A surface made largely of exposed helix, where charged and polar groups alternate with small nonpolar patches, asks a binder to match its shape while replacing the hydrogen bonds of the water it displaces. The target, a bacterial stress-response A/B barrel domain-containing protein, offered such a surface beside a beta sheet.

Target sequence: MIKHIVLFKLADEAEGNSKTTNAAIIRQRLESLKELIPEIRKMEVLINHADAPAGNYDIMLDSEFCNLEDLEVYISHPEHQKVAAFIGKVRSERAAIDYEF

Starting minibinder, 81 residues: SKEEERRVEEFMKELTVIVDEYAKKMKGLSEKEKLDLASKLSERLFKIISKKNFSKRTKKRINVRAMMIFYKRTGMENVRV

This is the structural model for those sequences.
Amino acid sequence: MIKHIVLFKLADEAEGNSKTTNAAIIRQRLESLKELIPEIRKMEVLINHADAPAGNYDIMLDSEFCNLEDLEVYISHPEHQKVAAFIGKVRSERAAIDYEF
Amino acid sequence: SKEEERRVEEFMKELTVIVDEYAKKMKGLSEKEKLDLASKLSERLFKIISKKNFSKRTKKRINVRAMMIFYKRTGMENVRV
């Protein structure tokens, strides 16, 4: 199994929305990909607690795939690429780790 | 089969021409513009690949190969979601 974890910092305002609104949009769009991309075994989007330090990352993607090949099918998928394009308009930082478990 | 492998490699040459056209367009773009262009390439490749007479598994592998070439040529391996 492969775990794909991605953290984003979001701009305070982008695409005509607040950071809070953009986080909700990202969650909805990423979690909807589970219905479109069968290689996604888990997709969970978590949001930094409102009372946590503001310097923390704002949002975490926690996802699972059978193997690296299936991860690459997800990454290259046109429906994922549409979501990635939106995230690119609203994020300021990205960090990621891929590991086998 | 060897014939299917030959058909795949010939088709990959066609797709690589398109990938190279998009990779050239990436020069001087902002990160958000690069991600938008990558999304447009992915949609175009998906439509072209969907029309070919290959198995579903082979079509997925062709799509992954083409997009990986694009990421390598543009330095986008580390900006994916």
């Amino acid at each position: 199994m492969i775990k794909h974890i991605v953290l984003f910092k979001l701009a305070d305002e982008a695409e005509g929305n607040s950071k809070t609104t953009n986080a909700a949009i990202i969650r909805q769009r990423l979690e909807s990909l589970k219905e479109l991309i069968p290689e996604i075994r888990k997709m969970e989007v978590l949001i930094n607690h409102a009372d946590a330090p503001a310097g923390n990352y704002d949002i975490m993607l926690d996802s699972e795939f059978c193997n690296l090949e299936d991860l690459e099918v997800y990454i290259s998928h046109p429906e994922h690429q549409k979501v990635a394009a939106f995230i690119g308009k609203v994020r300021s930082e990205r960090a990621a780790i891929d590991y086998e478990f | 089969s060897k014939e299917e492998e030959r058909r795949v490699e010939e088709f990959m040459k066609e797709l690589t021409v398109i990938v190279d056209e998009y990779a050239k367009k990436m020069k001087g773009l902002s990160e958000k513009e690069k991600l938008d262009l990558a999304s447009k390439l992915s949609e175009r490749l998906f439509k072209i690949i969907s029309k070919k007479n290959f198995s579903k598994r082979t079509k997925k592998r062709i799509n992954v190969r083409a997009m990986m070439i694009f990421y390598k040529r543009t330095g986008m391996e580390n900006v994916r979601v």

Structures and outcomes alike were computed rather than measured, each effect coming from a comparison of scores for modelled interfaces.

The binder laid helices 2 and 3 along the target's E72 to K89, and its C-terminal loop reached target R91 and R94. Each variant was compared with the template, the best design so far, from which it was made. Swaps always refer to binder residues.

V64H gave a predicted loss. The helix 3 valine had rested against target E72 and V73, whereas histidine kept only E72, and binder S42 lost its hydrogen bond to the target S76 backbone. The larger, more polar ring probably fitted poorly between the helices, despite new contacts at binder K32 and L35.

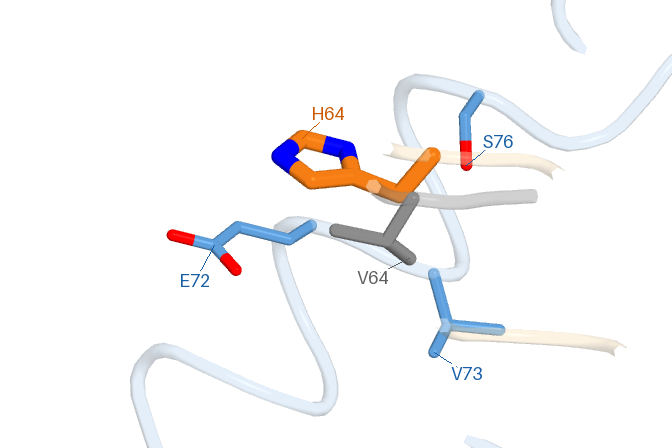
V64H near target E72, V73 and S76, with the old side chain gray, the new one orange and target residues blue. Dashes in these pictures mark polar contacts in a single prediction; only those that persist from model to model count as bonds in the text.

K60R was inferior by the score. Arginine preserved this helix 3 position's salt bridge to target E39 and added packing against target V73. The contacts did not explain the loss, but conserving charge was evidently not enough.

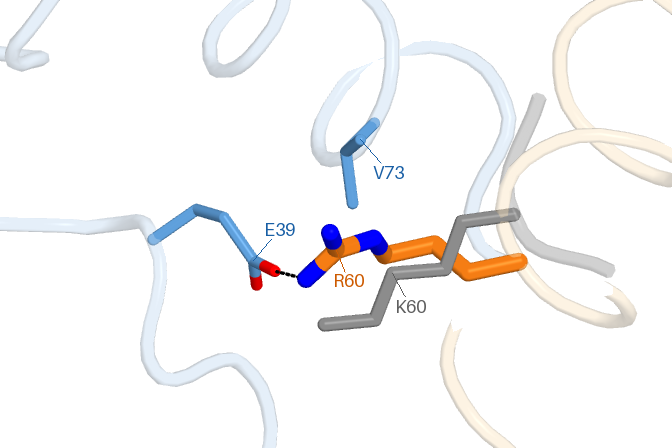
K60R beside target E39 and V73.

L35G+K60R brought a large predicted loss. On helix 2, leucine had skimmed target A84, A85, G88 and R91; glycine grazed only A85. The bridge to target E39 survived, but binder N78 and V79 lost their backbone hydrogen bonds to target R94 and R91. Since K60R alone cost less, glycine apparently added harm, perhaps by loosening the helix.

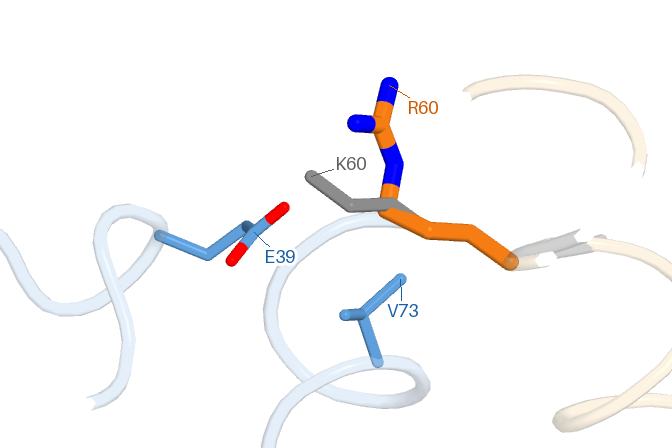
The K60R swap of L35G+K60R, with target E39 and V73.

N63G was far inferior by the score. The helix 3 asparagine had hydrogen-bonded to the backbone and side chain of target S76, which glycine hardly reached. Binder V79 also lost its bond to target R91. Removing a polar anchor and making the helix more flexible could each have contributed.

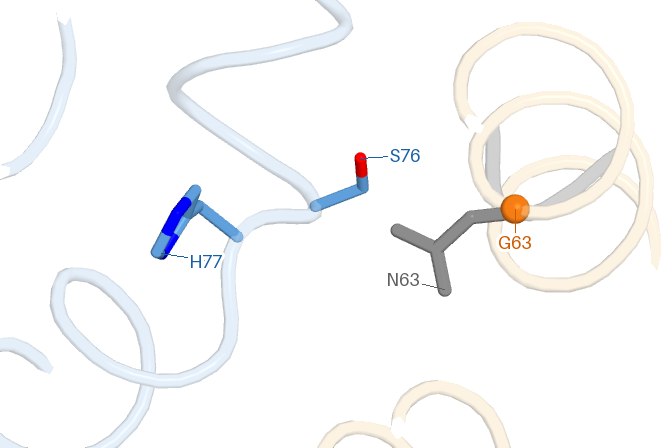
N63G facing target S76 and H77.

With F46L came a predicted loss. Leucine still met target P78 from helix 2, but hydrogen bonding from binder S42 and N63 to target S76 diminished, and binder R80 lost its salt bridge to target E72. Aromatic faces stack well on proline, so phenylalanine may have positioned the neighbouring groups better.

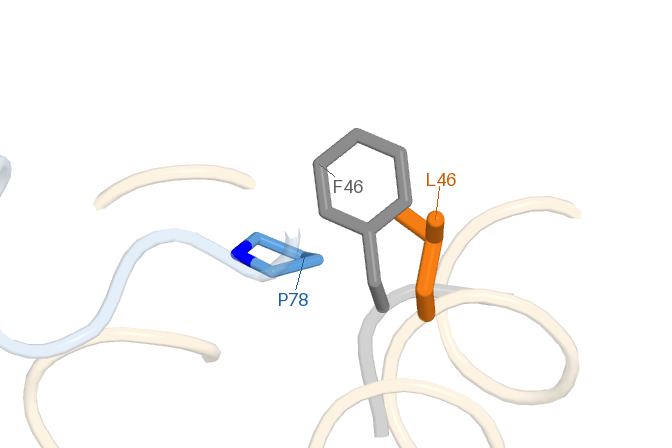
F46L against target P78.

N63S+M68R scored as inferior to the template. Serine, shorter than asparagine, gave up the hydrogen bonds to target S76. Arginine replaced methionine's packing on target E72 with a salt bridge, while binder R80 lost its own bridge to that glutamate and binder N78 and V79 lost their backbone bonds. The new ion pair may simply have displaced an existing one, though neither swap was tested alone.

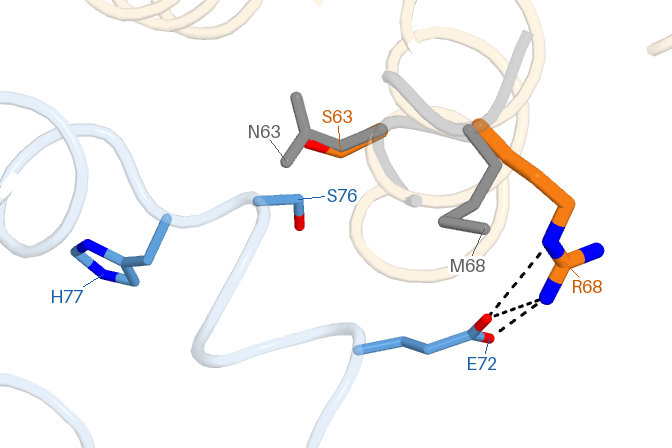
N63S+M68R with target E72, S76 and H77.

L35Q produced a predicted loss. Like leucine, glutamine only brushed the surface around target A84, A85 and R91, and the bond from binder V79 to target R91 disappeared. An amide without a hydrogen-bond partner was plausibly a poor match for this alanine-rich patch.

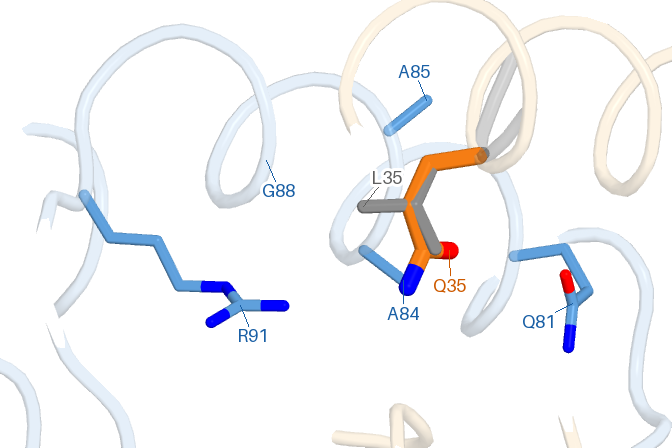
L35Q near target Q81, A84, A85, G88 and R91.

V81F left the score essentially unchanged. The terminal valine had nestled among target F8, H80, A84 and I87. Phenylalanine exchanged the H80 packing for target V6 and R94 while keeping the backbone hydrogen bond to H80. This mostly hydrophobic pocket seemed to accept a ring without rewarding it, and valine stayed.

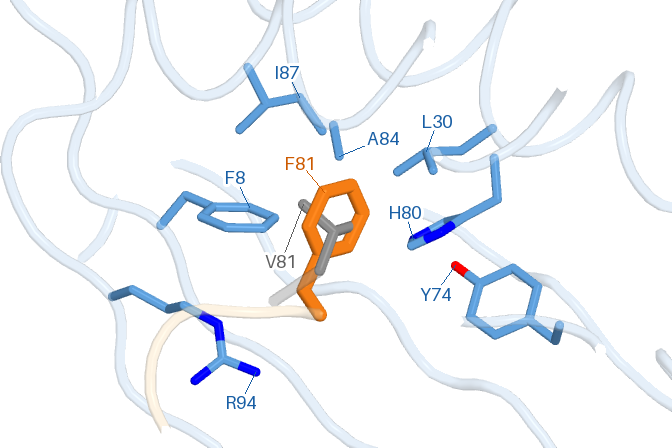
V81F among target F8, H80, A84, I87 and R94.

For L35F+K60T, the result was a predicted loss. Phenylalanine settled onto target A84, A85, G88 and R91, while threonine touched target V73 but could not form lysine's salt bridge to target E39. Binder V79 lost its backbone bond and binder R80 its bridge. Fuller packing thus came with fewer polar links, and the share of each swap was unresolved.

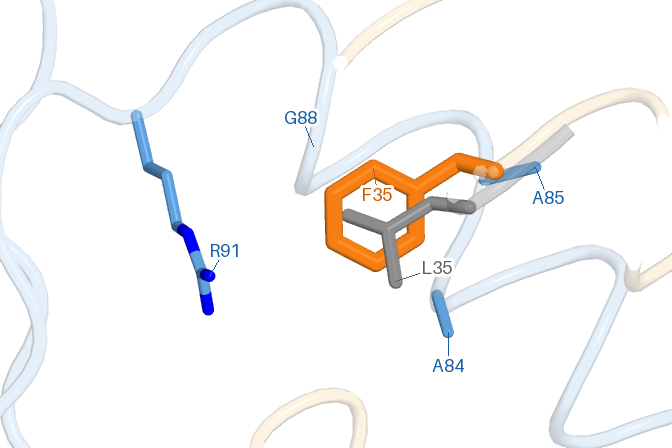
The L35F swap of L35F+K60T, with target A84, A85, G88 and R91.

K60W+V81L proved far inferior by the score. The binder could not be placed reliably, so its new contacts were unknown. Tryptophan removed the charge that had paired with target E39, and leucine reshaped the side chain beside target F8 and I87. The earlier tolerance of V81F cast more suspicion on position 60, without settling the matter.

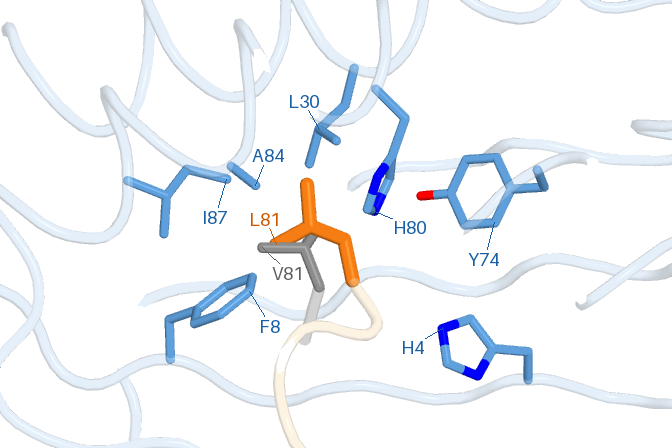
The V81L swap of K60W+V81L, with target H4, F8, H80, A84 and I87.

L35E+D36L led to a large predicted loss, with no trustworthy model of the complex. The original residues had made only glancing contact around target A85. A carboxylate beside that nonpolar patch might have been costly to desolvate, but its effect could not be separated from that of replacing the aspartate.

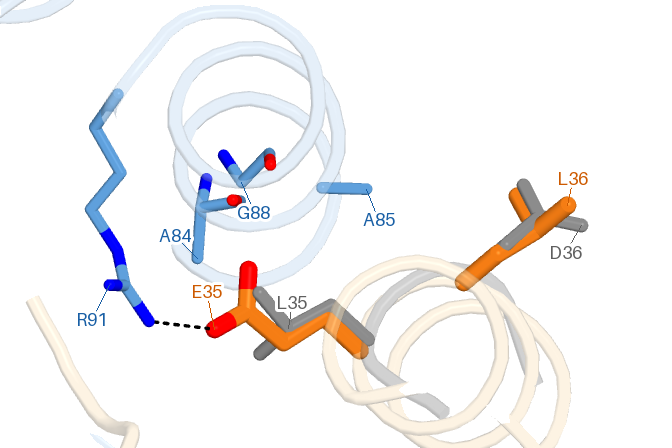
L35E+D36L near target A84, A85, G88 and R91.

D36F made no appreciable difference to the score and was not kept. Aspartate and phenylalanine alike scarcely reached target A85, suggesting a peripheral position. That tolerance hinted that L35E had been the more damaging half of the preceding pair.

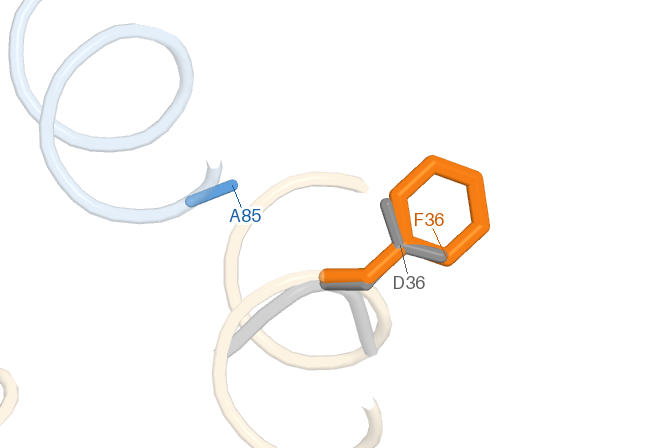
D36F beside target A85.

By the score, L35M+F46I was inferior. Methionine lay against target A84, G88 and R91, and isoleucine retained contact with target P78. As with F46L, however, binder S42 and N63 lost hydrogen bonds to target S76, and binder R80 lost its bridge. The repeated pattern pointed tentatively to the missing aromatic ring.

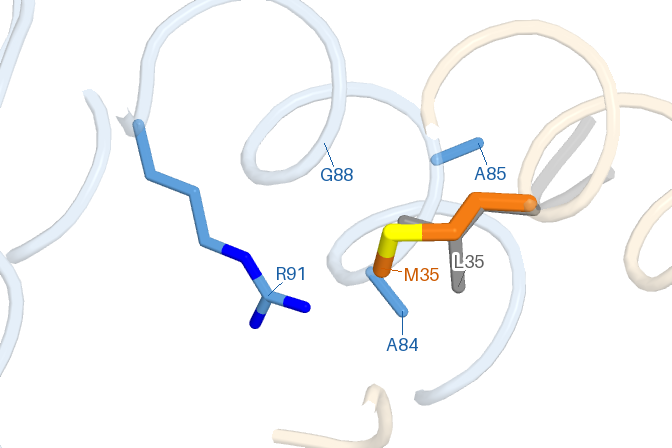
The L35M swap of L35M+F46I, with target A84, A85, G88 and R91.

K32P gave a predicted gain and became the template. Lysine had leaned on target K89, while proline covered target G88 as well. Its compact ring may have suited the surface left open by glycine, and it removed a positive charge near target K89 and R91. Proline usually disrupts a helix but is well tolerated in the first turn, and this one sat early in helix 2.

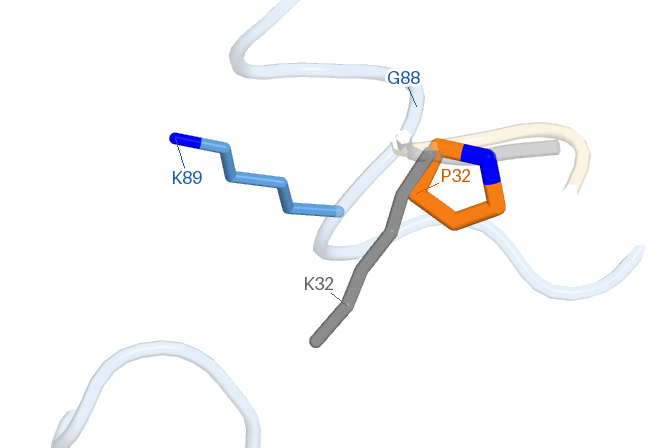
K32P against target G88 and K89.

V64A was superior by the score to the K32P template and was carried forward. Alanine kept contact with target E72 but released V73, while binder M68 gained packing on target I75. Binder S42 no longer packed against target P78, and binder R80 lost its bridge to target E72. Together with V64H, this suggested that a small side chain let the helices seat more comfortably.

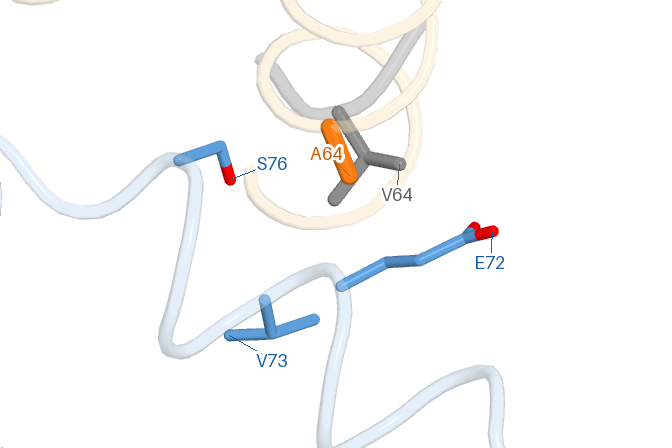
V64A near target E72, V73 and S76.

L35F+S42F caused a large predicted loss, and no dependable binding geometry emerged. Binder S42 had hydrogen-bonded to the target S76 backbone and fitted against target Q81. Phenylalanine lacked the hydroxyl and probably crowded that space, although the added ring at position 35, also present in an earlier loss, may have contributed.

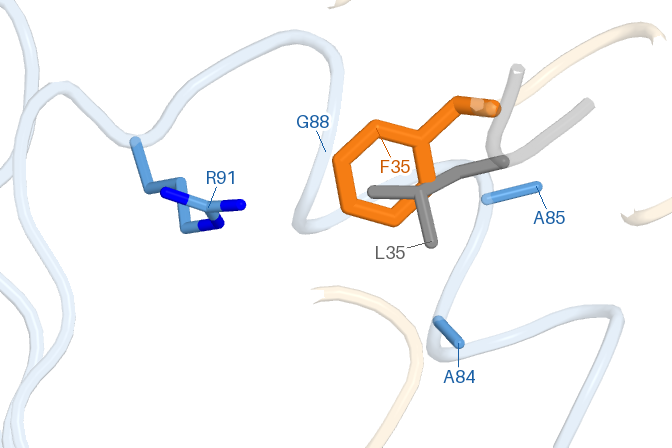
The L35F swap of L35F+S42F, with target A84, A85, G88 and R91.

A38S+N63Q yielded a predicted gain, and both swaps were kept. On helix 2, serine hydrogen-bonded to target Q81, which alanine had only grazed. Glutamine retained the bond to the target S76 backbone and traded the side-chain bond for packing. Binder S39 gained a backbone hydrogen bond to target Q81, and binder A64 reached target V73. The polar groups appeared better matched, but neither swap could be credited alone.

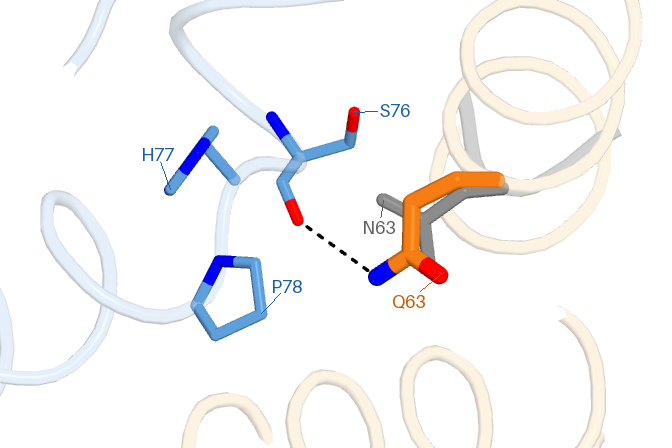
The N63Q swap of A38S+N63Q, with target S76, H77 and P78.

The best design overall carried K32P+A38S+N63Q+V64A. It was far superior to the start by the score, and its interface was predicted with confidence.

Final sequence: SKEEERRVEEFMKELTVIVDEYAKKMKGLSEPEKLDLSSKLSERLFKIISKKNFSKRTKKRIQARAMMIFYKRTGMENVRV

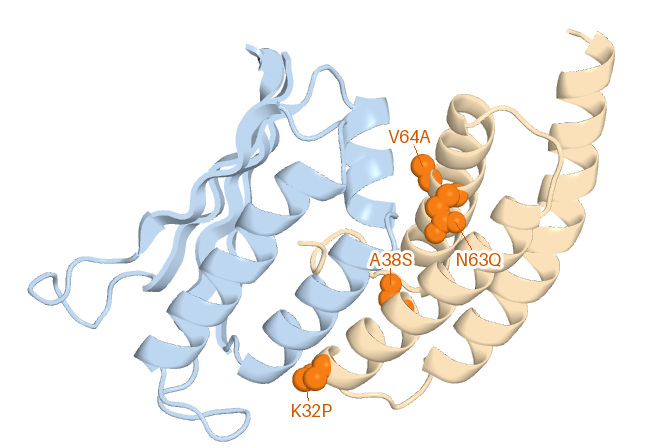
The final complex, with the target pale blue, the binder pale orange and side chains that differ from the start as orange spheres.

The predictions favored a polar centre built around target S76 and Q81. On the binder, this meant an amide at 63 that reached the S76 backbone, serine at 42 and, in combination with Q63, serine at 38. Around that centre they favored an aromatic ring at 46 on target P78, a small residue at 64 against target E72 and V73, proline at 32 over target G88 and K89, and lysine at 60 opposite target E39.

The final model also used contacts not probed individually: binder M68 and Y71 on target I75, binder E31 paired with target R91, and backbone bonds from binder N78 and V79 to target R94 and R91. The hydrophobic pocket by target F8 and I87 accepted valine or phenylalanine at binder position 81 about equally.

The predictions disfavored glycine in the contacting helices, histidine at 64, aliphatic replacements at 46, and every variant that altered binder L35, S42 or K60, although many of those carried a second swap. Added contacts alone were a poor guide, and the favored designs combined compact packing with an intact set of backbone hydrogen bonds.